# Side-chain swaps in a nanobody against a lactoylglutathione lyase relative

The target is a putative enzyme related to lactoylglutathione lyase, from Pseudomonadota.

Target sequence: MQIEKFGIILNTEQYAACVSFYRDALQLEVLFEKDTEEERLTCFDLGGVYLMVEPGGRASASGKPPADCPSKLRFNVADVEAAVAELARRGVRAELRRRPWGITAEFHDPDGNRCALREVAGFGA

Starting nanobody, numbered sequentially along the chain: QVQLVESGGGMVQPGGSLRLSCAASGFTLDDYTLSWVRRAPGKGPEWVSTIIGGENLTDYADSVKGRFTISRDNAKNTLYLQMNSLKPEDTALYYCAKFEYTPAGLEEYWGQGTQVTVSS

Predicted structure:
């Protein structure tokens, strides 16, 4: 088969909060949205991959462990500390992790789904 | 109940200095991210500086880098903005603000603001 487009569907209990988080805090570009009797969703661009946020799912206020959320959305950025500061001023608390191989940051969306930042430098090396 | 109260504003000549204070109550200041935001006459809000809770990280708008310093005193639960080399374009109402994403969405807390006026 030929895969023409790829994406992730994220089912969220706290739909409005999650949409605001991805749109306003992470500043992801909205590709399209639907709000009809049959469909409510917001679709974001992740740089050639889509993230479609839909109602459904189950939130955890304390954050989900890997057993409850085996996937993690990782955003590779040029400067993790700068990105943490930008997220912080928009109300997102991200925990910096300083490792011998680089700097990462960990955070959760409003449903408690796992997110991270990592430096783009050295990806694949 | 979260409260933020700004003080230390006033009138100053160009090139002068001021130190703004933000007294926080209802939460422990060192655990949370706090920002200074200003609103110049006839303009919308402009982010000035942020200090990140739990980390020794600060960030500044380009227009104030090298002139302004954000800091906190955890014993007094107070945030500061040291403003040096002030310019007429720094004239604004300065707010202390706290933003936090929760499961319910974005929560915003603002003080009442303190006026800074820089003129000859």
């Amino acid at each position: 088969m030929q895969i023409e487009k790829f994406g992730i569907i994220l089912n969220t209990e706290q739909y409005a909060a999650c949409v605001s988080f991805y749109r306003d805090a992470l500043q992801l570009e909205v590709l399209f949205e639907k709000d009809t009797e049959e469909e409510r969703l917001t679709c974001f661009d992740l740089g050639g991959v889509y993230l479609m946020v839909e109602p459904g799912g189950r939130a955890s206020a304390s954050g989900k462990p890997p057993a409850d959320c085996p996937s993690k959305l990782r955003f590779n950025v040029a400067d993790v500390e700068a990105a943490v500061a930008e997220l912080a001023r928009r109300g997102v608390r991200a925990e910096l992790r300083r490792r011998p191989w680089g700097i990462t940051a960990e955070f959760h969306d409003p449903d408690g789904n796992r997110c991270a930042l990592r430096e783009v430098a050295g990806f694949g090396a | 109940q979260v409260q933020l109260v700004e003080s230390g504003g006033g009138m100053v000549q160009p090139g002068g200095s001021l130190r703004l204070s933000c007294a926080a109550s209802g939460f422990t200041l060192d655990d949370y991210t706090l920002s200074w935001v200003r609103r110049a006459p006839g303009k919308g809000p402009e982010w000035v500086s942020t200090i990140i809770g739990g980390e020794n990280l600060t960030d500044y708008a380009d227009s104030v880098k090298g002139r302004f310093t954000i800091s906190r005193d955890n014993a007094k639960n107070t945030l500061y903005l040291q403003m040096n080399s002030l310019k007429p374009e720094d004239t604004a109402l300065y707010y202390c603000a706290k933003f936090e994403y929760t499961p319910a969405g974005l929560e915003e807390y603002w003080g009442q603001g303190t006026q800074v006026t820089v003129s000859s």

All structures and binding changes here are computed predictions, not laboratory measurements.

## CDR2 beside a target helix

Q: What does the CDR2 swap I52V do to the interaction with the target?

A: It is predicted to tighten it. Binder I52 rests against target helix residues V84, A85 and A88, and the shorter valine keeps only A85 and A88. Meanwhile, binder E55 gains a salt bridge to target R98, binder L57 reaches target E81, and binder D59 leaves target A85. A smaller hydrophobic side chain may let the loop settle more favorably. This candidate becomes the parent sequence, the best design so far, on which further swaps are made.

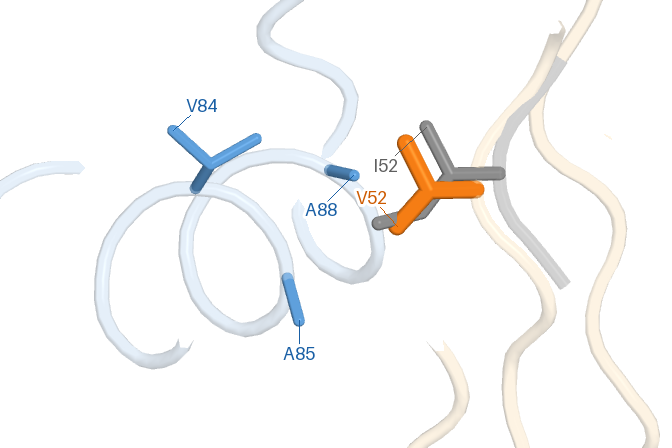
I52V, with the old side chain in gray, the new one in orange, and target V84, A85 and A88 in blue. In every panel, a dashed line is a polar contact in that particular model; the description keeps to bonds found in a majority of the models.

## CDR3 near the target's loops

Q: Does the E100N candidate gain or lose affinity compared with the parent sequence?

A: It loses predicted affinity and is dropped. Glutamate and asparagine both just graze target G91, so the contacts do not explain the loss. The missing negative charge may matter, since target R93 lies nearby.

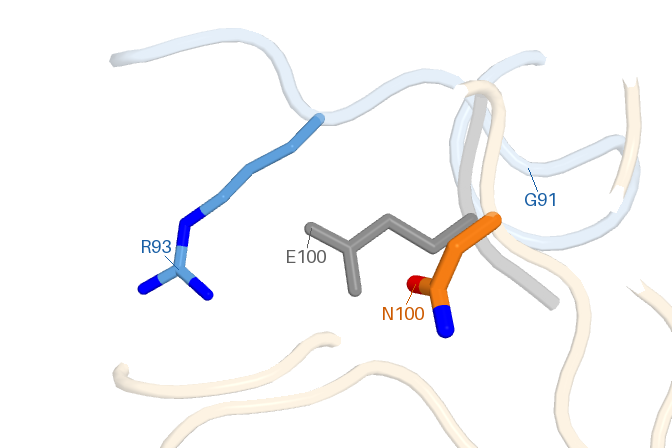
E100N beside target G91 and R93.

Q: Is the T102I candidate worse at binding than the parent sequence?

A: No, they are predicted to be comparable. Threonine brushes target A17 and P110, and isoleucine only P110. Binder E100 gains a salt bridge to target R93, but with no clear overall benefit, so T102 stays.

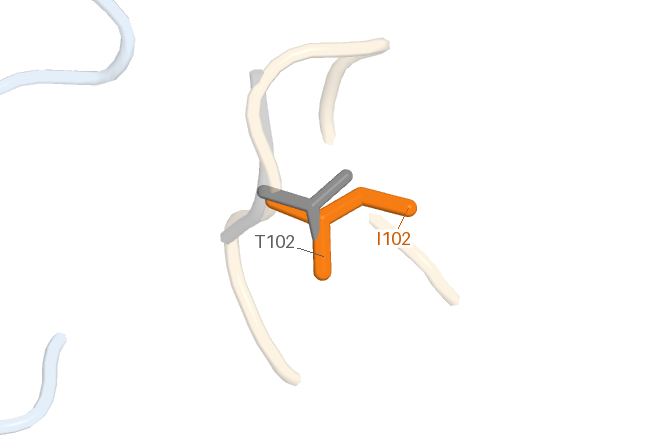
T102I, with no target residue close enough to draw.

## CDR2 against the target's strand residues

Q: How does E55F affect the interaction?

A: The modelled interaction holds, and the swap is not kept. Glutamate lies against target L96 and pairs with target R98. Phenylalanine gives up the salt bridge but touches target E95 as well as L96, so added packing may offset the lost charge pair.

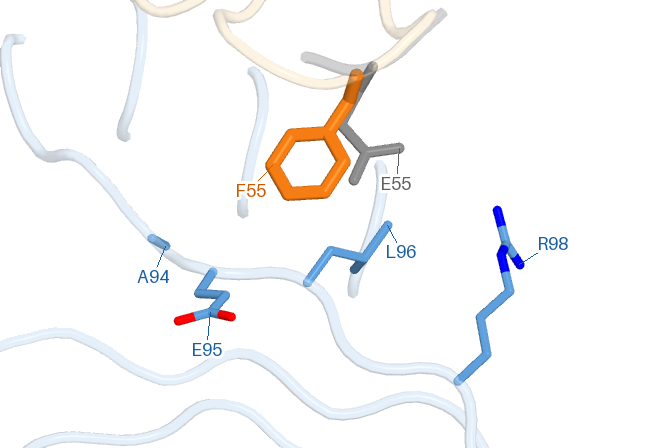
E55F with target A94, E95, L96 and R98.

## CDR3 and the end of CDR1

Q: Does G105L, in CDR3, raise or lower affinity?

A: It lowers predicted affinity sharply, so G105 stays. Glycine only skims target A17, and the leucine candidate cannot be placed reliably on the target. The loop may need glycine's small size or backbone freedom.

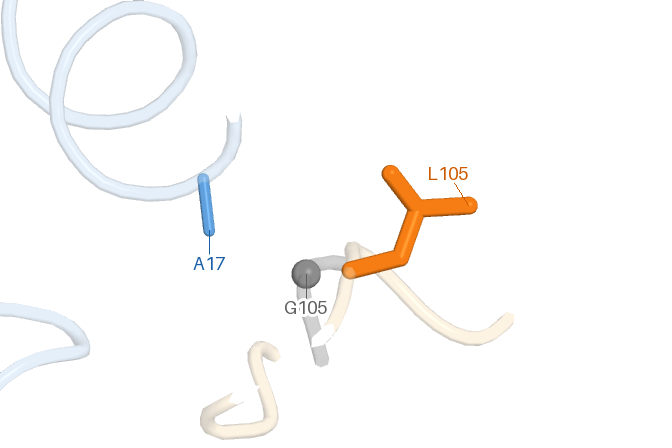
G105L near target A17.

Q: Does the CDR3 candidate Y101L bind less well than the parent sequence?

A: Yes, its predicted binding is far worse, and it is discarded. Tyrosine nestles against target S20, F21, A25, G91 and V92. It hydrogen-bonds to the side chain and backbone of target S20, while its own backbone bonds to that of target G91. Leucine yields no dependable pose, plausibly because it lacks the hydroxyl-bearing ring that suits this partly polar site.

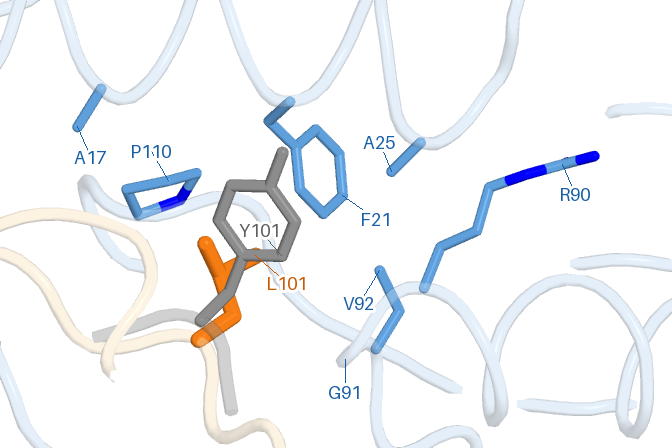
Y101L laid onto the earlier design's pose, with target A17, F21, A25, R90, G91, V92 and P110.

Q: What happens to the interaction with S35F, in CDR1?

A: It is predicted to loosen greatly, so S35 remains. Serine makes only glancing contact with target R89, and the candidate's binding mode is uncertain. A bulky ring may not fit where the small serine sits.

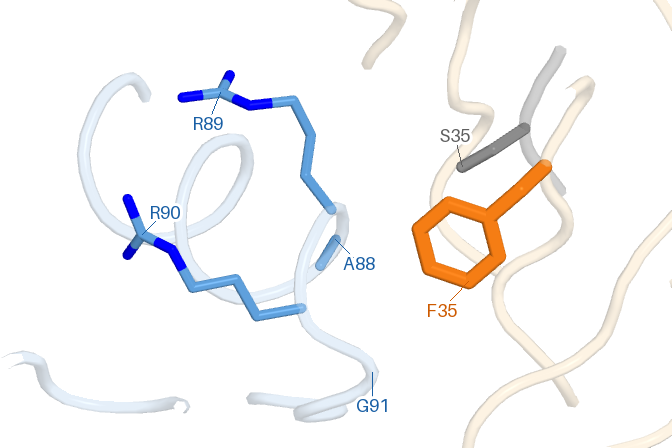
S35F with target A88, R89, R90 and G91.

## The CDR2 and CDR1 edges

Q: Does the E55I candidate gain or lose affinity?

A: Neither; predicted affinity is conserved, and the parent sequence stands. Isoleucine loses both the packing on target L96 and the salt bridge to target R98, and forms no lasting contact of its own. Those contacts therefore seem dispensable, and phenylalanine's extra packing is not needed to explain the earlier tie.

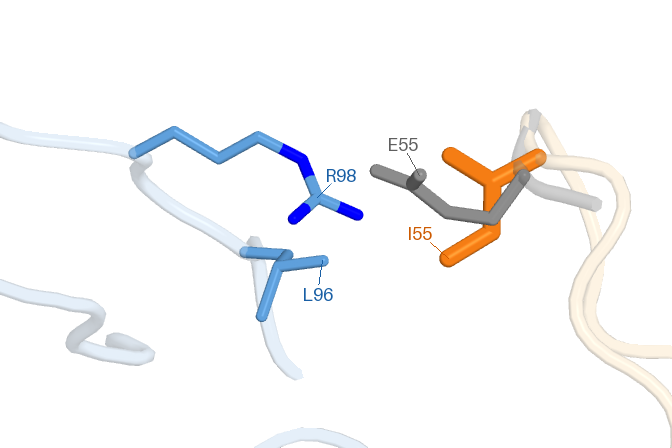
E55I with target L96 and R98.

Q: Is the CDR1 candidate Y32S a poorer binder than the parent sequence?

A: No, their computed binding is similar, and Y32 stays. Tyrosine lightly touches target R93, whereas serine has no consistent partner. Elsewhere, binder P103 gains contact with target Q14. This ring appears to contribute little.

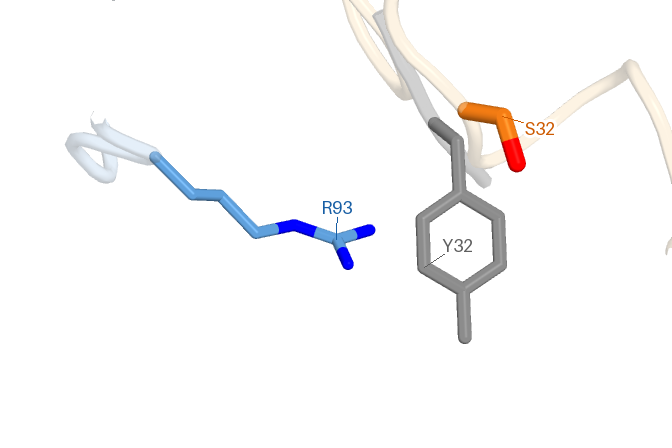
Y32S near target R93.

## CDR3 around target G91

Q: What does L106V do to the interaction?

A: It loosens the modelled interaction severely and is dropped. Leucine only grazes target R90 and G91, yet valine leaves no trustworthy pose. Such faint contacts do not explain the loss, though leucine may support the shape of CDR3 in a way the shorter, beta-branched valine cannot.

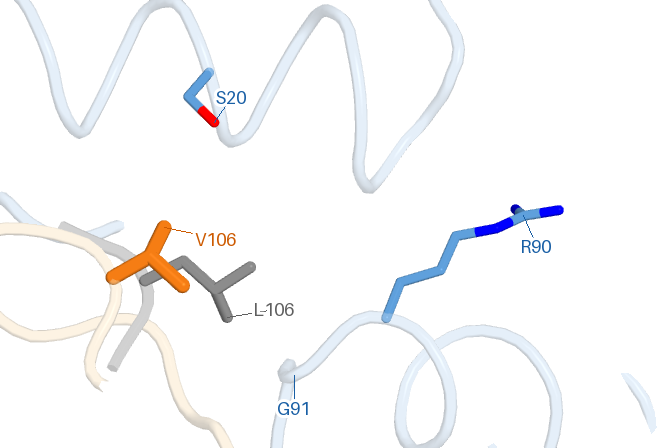
L106V with target S20, R90 and G91.

Q: Does affinity rise or fall with Y101F?

A: Predicted affinity falls steeply, so tyrosine stays. Phenylalanine preserves the packing on target S20, F21, A25, G91 and V92, along with the backbone bond to G91. It lacks only the hydroxyl, and the hydrogen bonds to target S20 vanish. Together with Y101L, this suggests that hydrophobic packing alone is not enough here.

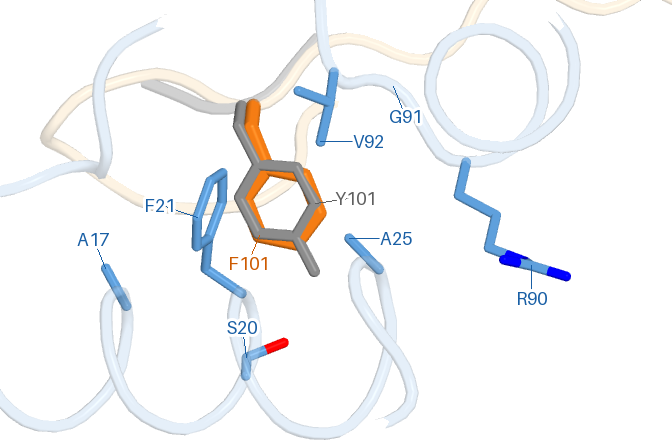
Y101F among target A17, S20, F21, A25, R90, G91 and V92.

Q: Is the E100W candidate worse at binding than the parent sequence?

A: Yes, it is predicted to be worse, and it is set aside. Glutamate just brushes target G91, while tryptophan lies against target R93. Like asparagine, it removes a negative charge near that arginine, and the new packing apparently cannot compensate.

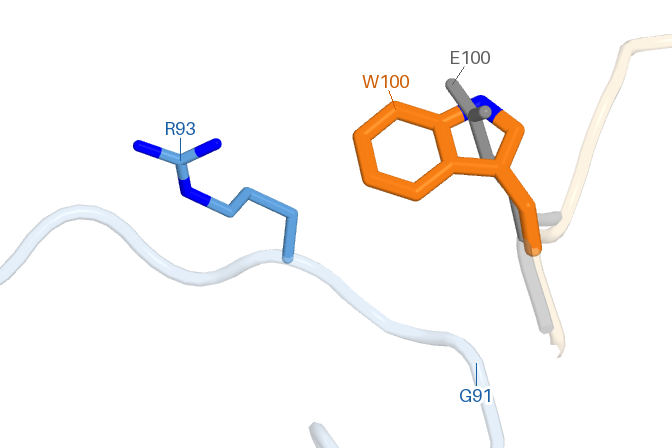
E100W beside target G91 and R93.

Q: How does F99L change the interaction?

A: It tightens the predicted interaction and joins I52V in the parent sequence. Phenylalanine skims target R89, R90 and G91, and leucine only R89 and G91. The contacts offer no clear reason for the gain, although a smaller hydrophobic residue may fit the base of CDR3 better.

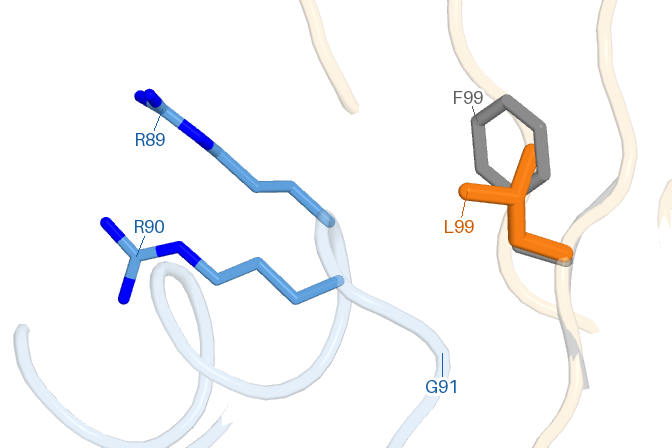
F99L with target R89, R90 and G91.

## CDR1 where the target helix ends

Q: Does the T33M candidate gain or lose affinity?

A: It loses predicted affinity and is not kept. Threonine rests on target A88, and methionine extends to target G91, V92 and R93 as well. Binder T50 gains contact with target A88, but binder V52 loses target A85 and A88. The long side chain may win its contacts at the expense of that part of CDR2.

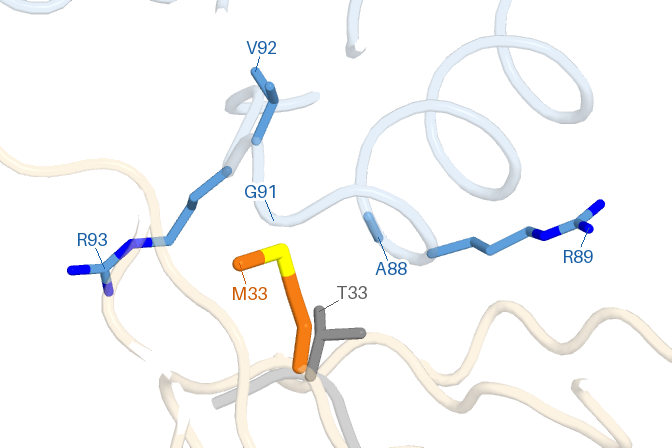
T33M with target A88, R89, G91, V92 and R93.

Q: Does the T33N candidate bind less well than the parent sequence?

A: No, it is expected to bind better, and the swap is carried forward. Asparagine keeps the contact with target A88 and adds a hydrogen bond to the backbone of target V92. Binder T50 picks up target A88, binder V52 trades target A88 for V84, binder E100 meets target R93, and binder Y101 loses target V92. A compact amide seems to suit the loop backbone here, though the surrounding shifts may also help.

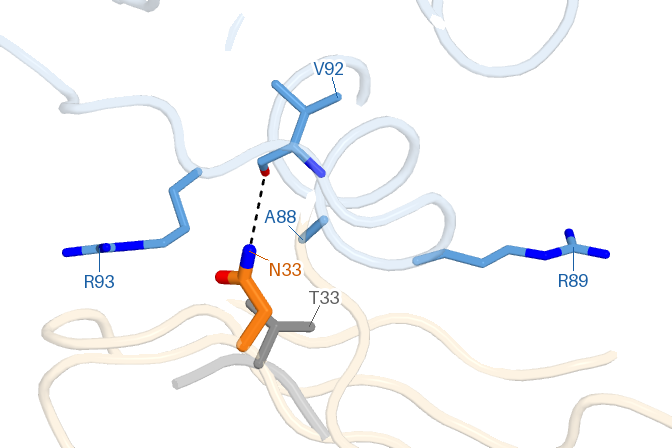
T33N with target A88, R89, V92 and R93.

## The tip of CDR3

Q: What does A104Y do to the interaction?

A: Nothing notable; the predicted interaction holds, and A104 stays. Alanine and tyrosine both make only marginal contact with target A17, so the ring probably finds room without finding a useful partner.

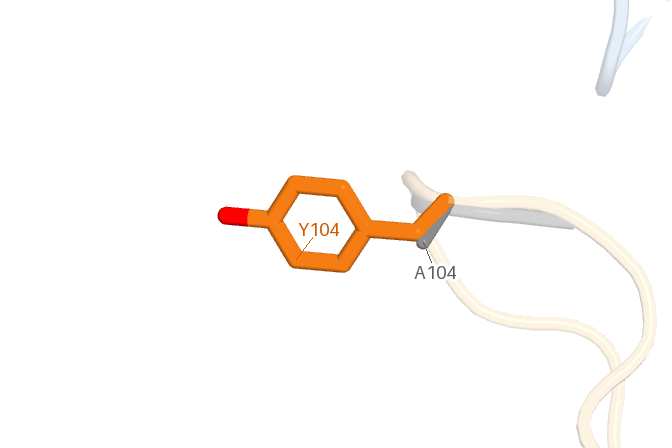
A104Y, with no target residue near enough to show.

## What this target wants from a binder

The best design combines I52V, F99L and T33N. It is predicted to bind far better than the starting nanobody, and its interface is modelled with confidence.

Final sequence: QVQLVESGGGMVQPGGSLRLSCAASGFTLDDYNLSWVRRAPGKGPEWVSTIVGGENLTDYADSVKGRFTISRDNAKNTLYLQMNSLKPEDTALYYCAKLEYTPAGLEEYWGQGTQVTVSS

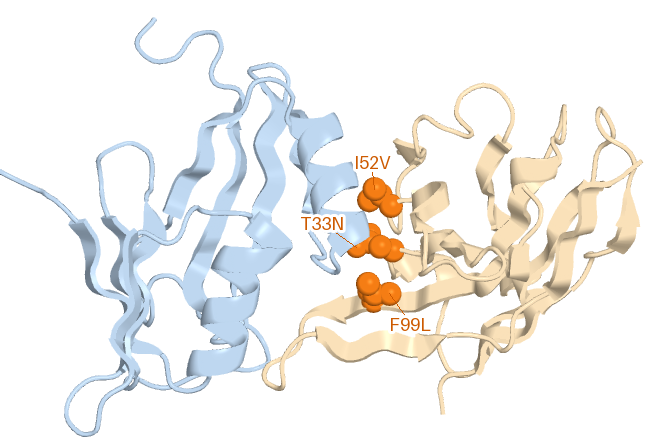
The final complex, with the target pale blue, the binder pale orange, and side chains that differ from the start as orange spheres.

The predictions favor an interface anchored by binder Y101, with its ring against target F21 and A25, hydrogen bonds to target S20, and a backbone bond to target G91. Binder W47, T50, V52 and L57 cover the target helix from E81 to R89, and valine is preferred to isoleucine at 52. Also favored in the binder are asparagine at 33 to bond with the target V92 backbone, leucine at 99, and glutamate at 100, which forms a salt bridge with target R93 in the final model.

The predictions argue against removing the binder's Y101 hydroxyl or E100 charge, putting bulky residues at S35 or G105, shortening L106, or placing methionine at 33. Binder positions 32, 55, 102 and 104 tolerate the swaps tried without benefiting from them. Overall, the models favor side chains that fit their surroundings over those that simply touch more of the target.